Side-chain replacements in a minibinder against LSm3

The target is the U6 snRNA-associated Sm-like protein LSm3.

Target sequence: MADTEGAGTSSVSEPLDLVRLSLDEIVFVKLRGDRELKGRLHAYDSHCNLVLGDVEETIYVVEEDENEQEHIRTIKKQEEMLFVRGDSVVLISPQA

Starting binder sequence: GLSKKERREKIRALRSLARFYKRYQQQTKDHEAEGGDPVFVQQMEDFGERTVKRVTKRILKKFQ

Folding the sequences together gives this model.
């Protein structure tokens, strides 16, 4: 049967080739919003849905202090397992 | 023996793992319900189970 995922979706094929090479490697993932992930890639699919392990998430937050001055603060979260929706992925980079 | 601080750290680590796994299981169910690829959904399930087992052993060993 020719039910292949993403076979007719041109926007996905080249990113998937790089993702396939990164299986079981540490990757950097930039998400929509001011969020970034670093983790070991366990699985992916044709829609760039990801399963990551040993994840460090970095969230960049703009805050105002008491003088109404803006500061960029980072929040770091650790997660042992994380599912990432493909529609949230902006960039996947090996060696992150 | 564990110190009082070490005991609290152990309990916090186990609770945190349980919360992450519960959220991950819900994400797995949601993805399956949205028509996610059965092979990928199975990979999600397998990874979650292996990770919980591995991390639980690590926590118990660290704080034995």

All structures here are computed models of the complex, and all binding outcomes are predictions drawn from them, not measurements.

The first mutant carries D37H, in a binder loop where the aspartate makes no lasting contact with the target. The prediction is a large regression from the parent sequence, meaning the best design so far. The mutant cannot be placed reliably on the target, and the contacts do not explain why.

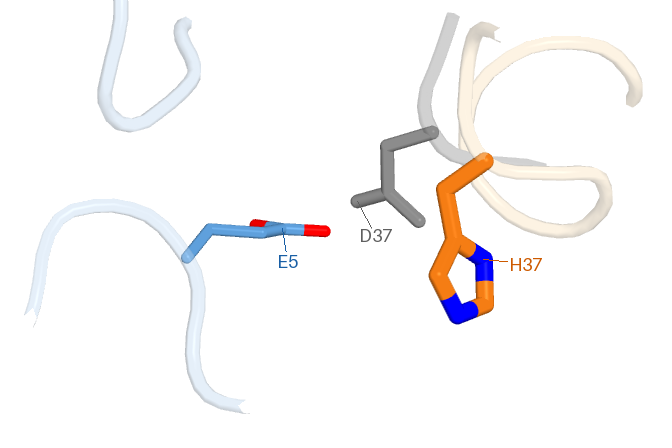
D37H overlaid on the parent pose near target E5, with the old side chain gray, the new one orange and the target blue. Throughout, dashed lines are the polar contacts of just the one model drawn; a bond that most other predictions lack is treated as absent in the text.

M44Y replaces a methionine in the binder's second helix that rests against target F83. The mutant's predicted grip is far looser than before. No dependable binding arrangement emerges, perhaps because a rigid aromatic ring cannot fit where the flexible methionine does.

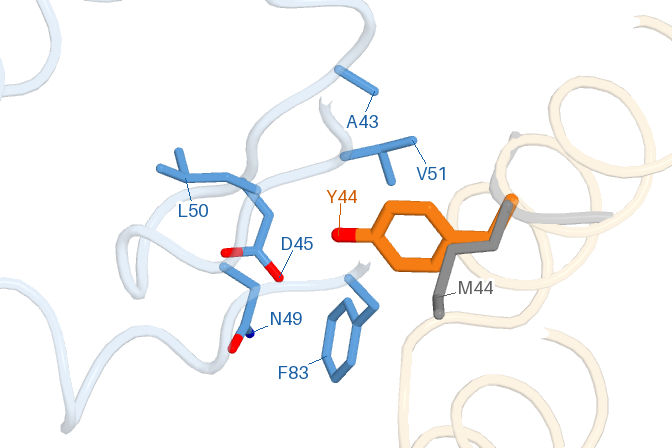
M44Y overlaid on the parent pose, with target A43, D45, N49, V51 and F83.

Y24M/Q27D alters the binder's first helix, where Y24 lies against target M81, L82 and F83, and Q27 also touches F83. This mutant is predicted to bind much less strongly than the parent sequence. Its position on the target is uncertain. Losing the ring could spoil the hydrophobic packing, although this mutant alone cannot separate the two replacements.

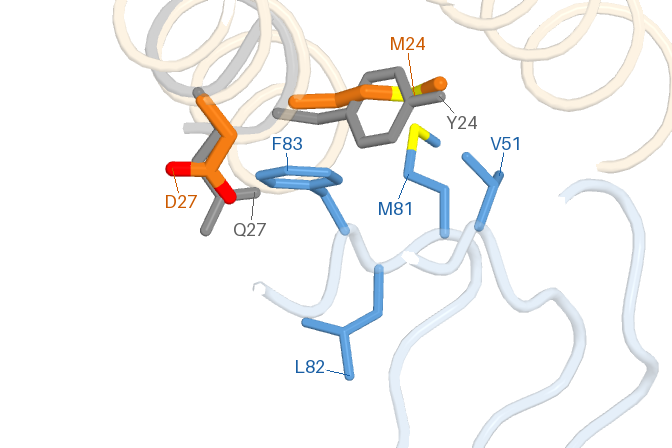
Y24M/Q27D overlaid on the parent pose, with target V51, M81, L82 and F83.

Y24F/Q27D changes the same pair of binder residues, which face target M81 through F83. Built from the starting sequence, it is predicted to be the stronger binder, and it becomes the parent sequence. F24 keeps the tyrosine's contacts and adds target V51, while D27 still touches target F83. Elsewhere, binder F20 reaches target E80 and binder V52 leaves target M81. Comparison with Y24M/Q27D isolates a preference for phenylalanine over methionine, plausibly because a flat ring covers this nonpolar patch better. The gain over the start belongs to the two replacements jointly.

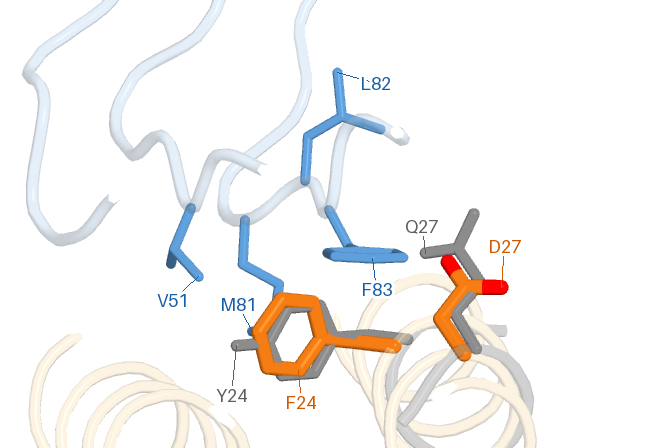
Y24F/Q27D with target V51, M81, L82 and F83.

F20Q puts an amide in place of a binder ring that lies along target E79 and E80. The replacement is expected to lower affinity sharply and is not kept. Q20 hydrogen bonds to target E79 and touches L82, but the binder sits differently, which suggests that these contacts belong to a less favorable overall arrangement.

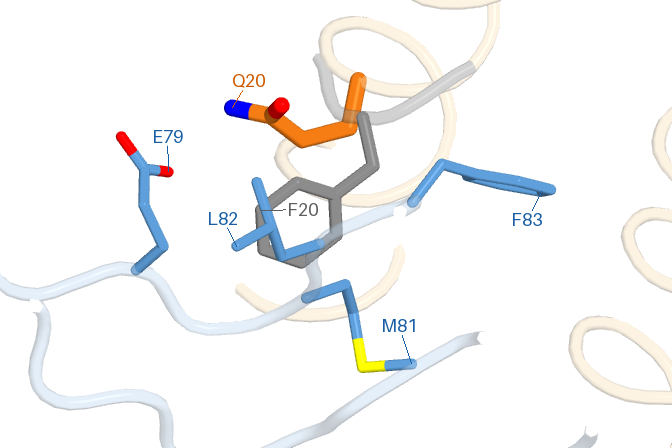
F20Q with the parent binder overlaid on the new pose, beside target E79, M81, L82 and F83.

Y21F/F40Y removes a hydroxyl from one binder ring and adds one to another. Y21 touches target M81, while F40 nestles among target A43, Y44, D45, N49, L50, V51 and F83. Severe impairment of binding is predicted, and the model settles on no clear complex. The closely surrounded position 40 may lack room for a hydroxyl, but either replacement could be responsible.

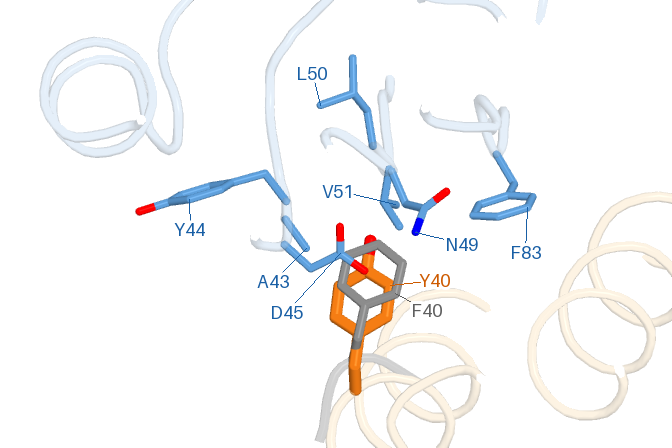
F40Y overlaid on the parent pose, among target A43, Y44, D45, N49, L50, V51 and F83.

H31L exchanges a binder histidine that contacts target F83 for leucine. The computed result is a large step back from the parent sequence, with no trustworthy placement on the target. In this sequence context, the histidine's ring or polarity may help to seat the binder.

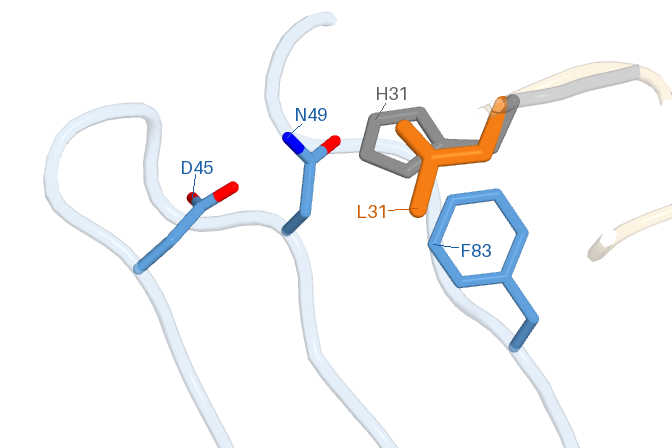
H31L overlaid on the parent pose, with target D45, N49 and F83.

E45K reverses a charge in the binder's second helix, at a position with no steady target contact. The modelled grip is tighter than before, and K45 joins the parent sequence. The lysine makes no steady contact either, so direct interactions do not explain the gain. A more positive binder may suit the acidic target at long range, or the change may act within the binder itself.

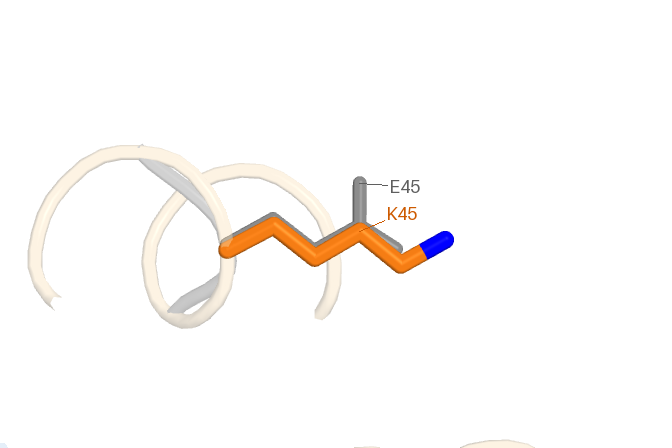
E45K, with no target residue close enough to be drawn.

F63Y adds a hydroxyl near the binder's C terminus, where the phenylalanine has no regular partner on the target. The mutant is predicted to bind about as strongly as the parent sequence, which is retained. The tyrosine also stays out of the interface, which probably accounts for the indifference.

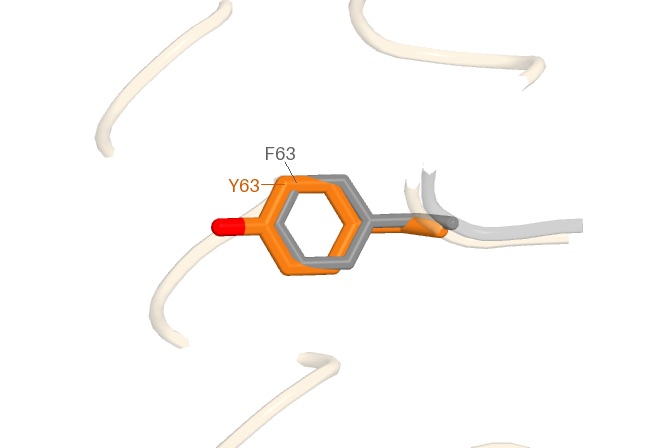
F63Y, with no target residue nearby to show.

H31N substitutes a small amide for the binder histidine beside target F83. Set against the parent sequence, the mutant is predicted to be much the weaker binder. It finds no well-defined seat on the target, suggesting that polarity alone does not reproduce what histidine supplies here.

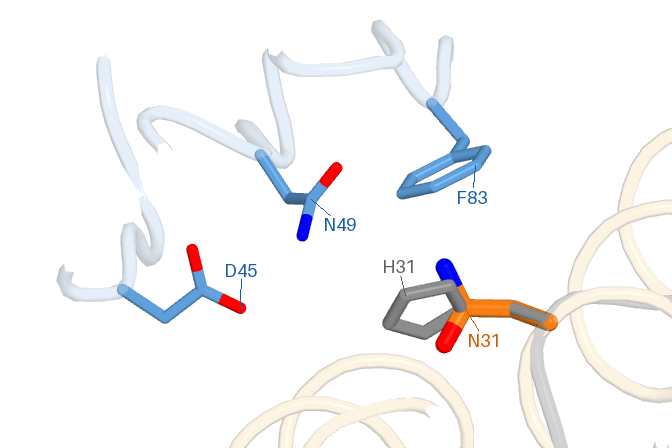
H31N overlaid on the parent pose, with target D45, N49 and F83.

F47Q/G48M changes neighbors in the binder's second helix. F47 spans target H42, V51, L52 and M81, and G48 only grazes M81. The pair is expected to reduce affinity greatly. Q47 keeps only target H42 and M81, and M48 now presses on M81. Binder F20 shifts from target E79 to M81, while binder Y21 loses its hold on M81. Lost nonpolar coverage and crowding around that methionine are both plausible causes.

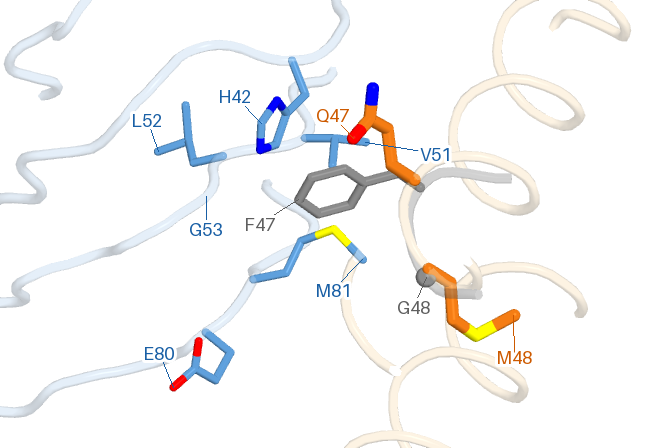
F47Q/G48M with target H42, V51, L52, G53, E80 and M81.

Y21M/E34K replaces the binder tyrosine on target M81 and the glutamate that forms a salt bridge with target R85. The prediction is a heavy loss of binding. M21 only brushes M81, and K34 puts a positive charge close to R85. Repulsion and thinner packing may both contribute, in unknown shares.

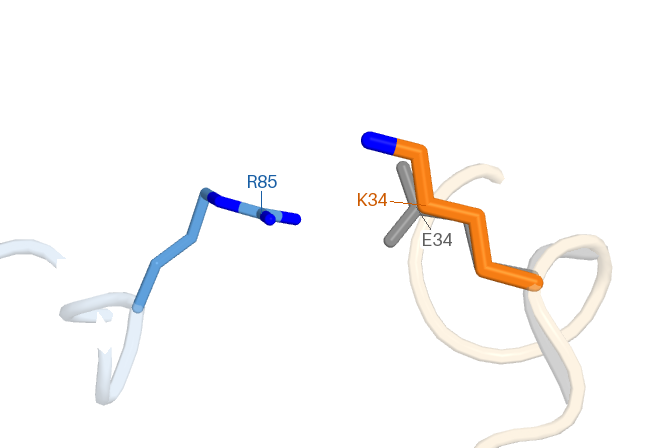
E34K beside target R85.

F20Q is now made in the parent sequence containing K45, where binder F20 still lies along target E79 and E80. The prediction is an improvement, and Q20 is carried forward. The glutamine hydrogen bonds to the backbone of target E80, and binder V52 regains target M81. An amide plausibly suits this polar edge when it can reach the backbone. The earlier F20Q mutant, which sat differently and fared far worse, differs only at binder position 45, so the replacement's value appears to depend on its background.

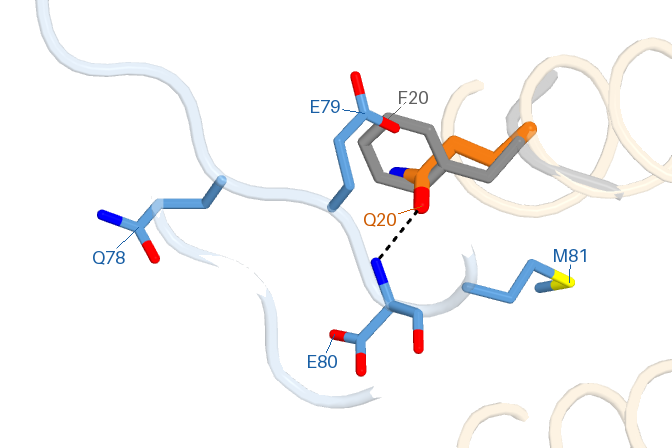
F20Q with target Q78, E79, E80 and M81.

L17N/F24I alters binder L17, which skims target E80 and M81, and binder F24, which covers target V51, M81, L82 and F83. The predicted hold is much looser than before. I24 reaches only M81, and N17 scarcely meets it. Binder Y21 and V52 also lose M81, although Q20 settles against target E80 and M81 and binder R23 pairs with target E79. Loss of the ring is a likely cause, in keeping with the methionine result at position 24, but L17N may contribute.

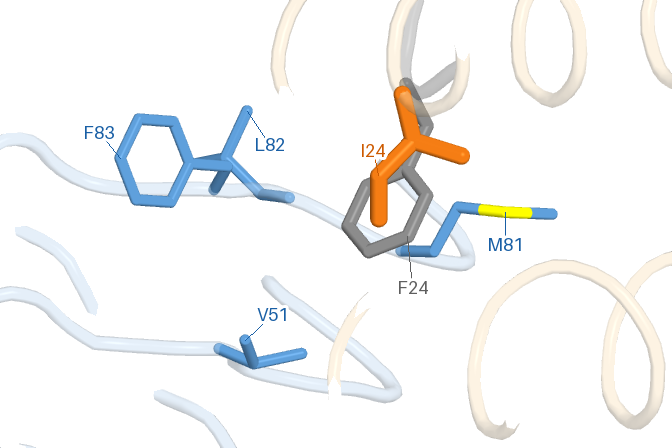
F24I with target V51, M81, L82 and F83.

T51V swaps a hydroxyl for a methyl group on a binder residue that touches target E80 and M81. The mutant is predicted to bind about as well as the parent sequence and is not adopted. Valine keeps both contacts, so the similar shape seems sufficient without the hydroxyl.

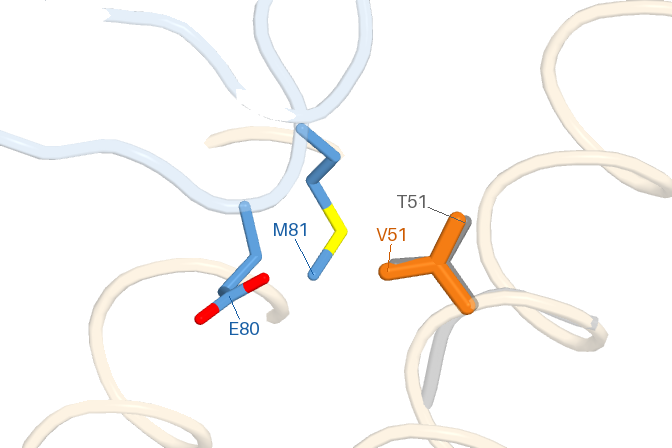
T51V with target E80 and M81.

T51L puts leucine in place of the same threonine, against target E80 and M81. Of mutant and parent sequence, the mutant is by far the weaker predicted binder. Leucine touches both residues and binder R23 forms a salt bridge with target E79, but binder F47 loses target G53. The longer side chain may wedge the surfaces apart, though the contact changes alone hardly explain so large a loss.

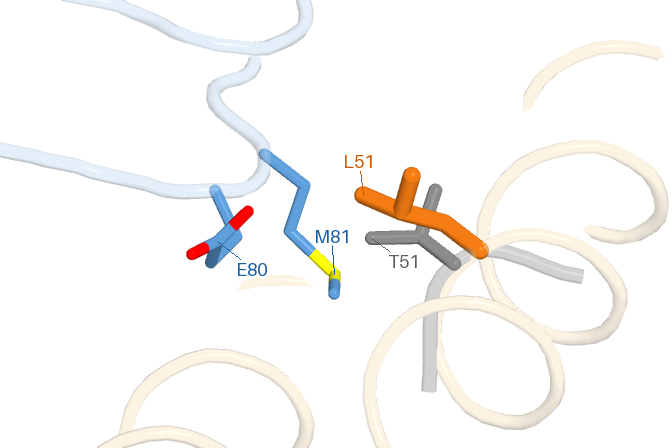
T51L with target E80 and M81.

F47I replaces the binder ring lying across target H42, V51, L52, G53 and M81. It is expected to leave affinity roughly intact, and the parent sequence stands. Isoleucine touches only H42 and V51, while binder R23 gains a salt bridge to target E79. A smaller hydrophobic group apparently suffices here, perhaps helped by that ion pair.

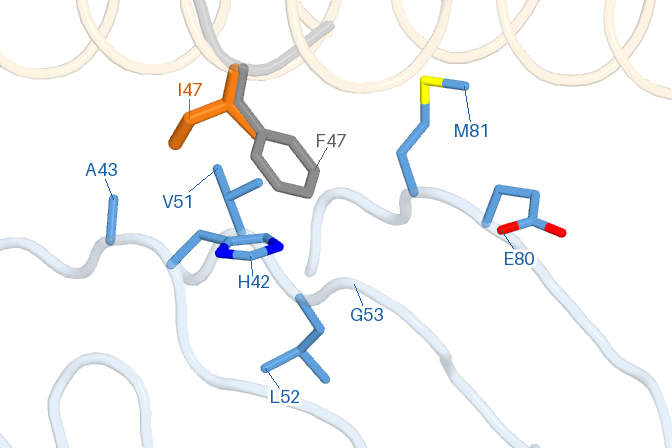
F47I with target H42, V51, L52, G53 and M81.

H31L/V55E changes binder H31, on target F83, and binder V55, on target E80. The predicted effect is a wash, and neither replacement is kept. L31 rests on F83, E55 stays against E80 despite their like charges, and binder V52 loses target M81. The contacts do not explain why leucine is tolerated now when H31L alone was not. K45, Q20 and E55 all distinguish this mutant from that one.

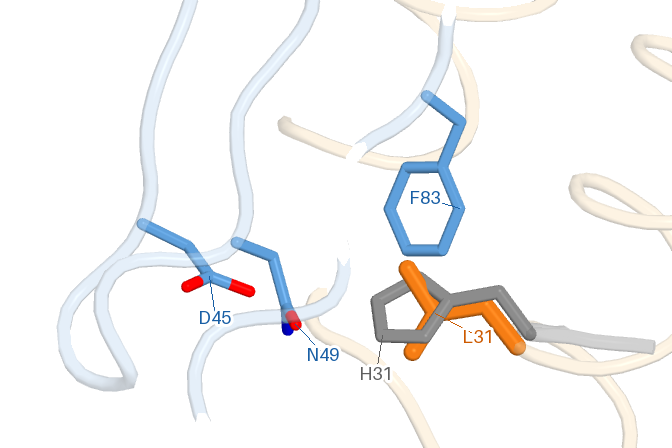
H31L with target D45, N49 and F83.

T51N introduces an amide where the binder threonine meets target E80 and M81. Computed binding shows essentially no change from the parent sequence, which keeps its threonine. N51 hydrogen bonds to the backbone of E80, and binder Q20 gains packing there, while binder F47 and V52 lose target G53 and M81 respectively. The new bond may roughly offset the lost packing.

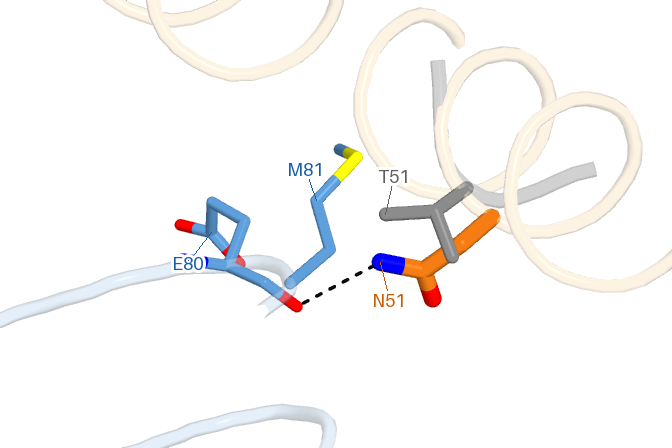
T51N with target E80 and M81.

The best design overall carries F20Q/Y24F/Q27D/E45K. It is predicted to bind far better than the start, and its interface is modelled with confidence.

Its sequence is: GLSKKERREKIRALRSLARQYKRFQQDTKDHEAEGGDPVFVQQMKDFGERTVKRVTKRILKKFQ

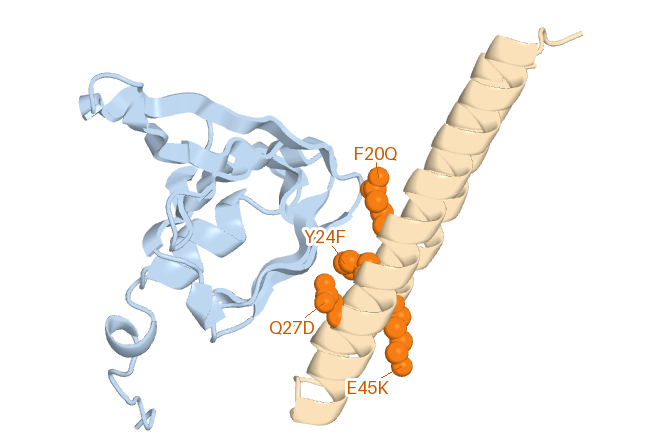
The whole final complex, with the target pale blue, the binder pale orange and the side chains that differ from the start as orange spheres.

The predictions favor a binder that covers the target's nonpolar strand surface around V51, M81 and F83. Binder F24 and F40 make broad contacts there, supported by Y21, H31, M44 and F47. Phenylalanine is favored at 24 and best left in place at 40, although the alternatives at both come only from double mutants. Position 44 favors methionine over tyrosine, and 47 accepts phenylalanine or isoleucine. Position 51 takes compact side chains, whether threonine, valine or asparagine, but not leucine. Histidine is the safest choice at 31, where leucine is tolerated in only one background.

Around this center, the models favor polar and complementary charged groups. Binder Q20 bonds to the backbone of target E80, a benefit seen only alongside K45, and binder R50 bonds to target H42. Binder E34, R54 and R58 pair with target R85, D54 and E80 respectively. Away from direct contact, lysine is preferred to glutamate at binder position 45 and aspartate to histidine at 37. The predictions argue against added bulk at 44 and 51 and, less certainly because the replacements come in pairs, against a positive charge facing target R85 or a polar residue at 47 beside a large one at 48.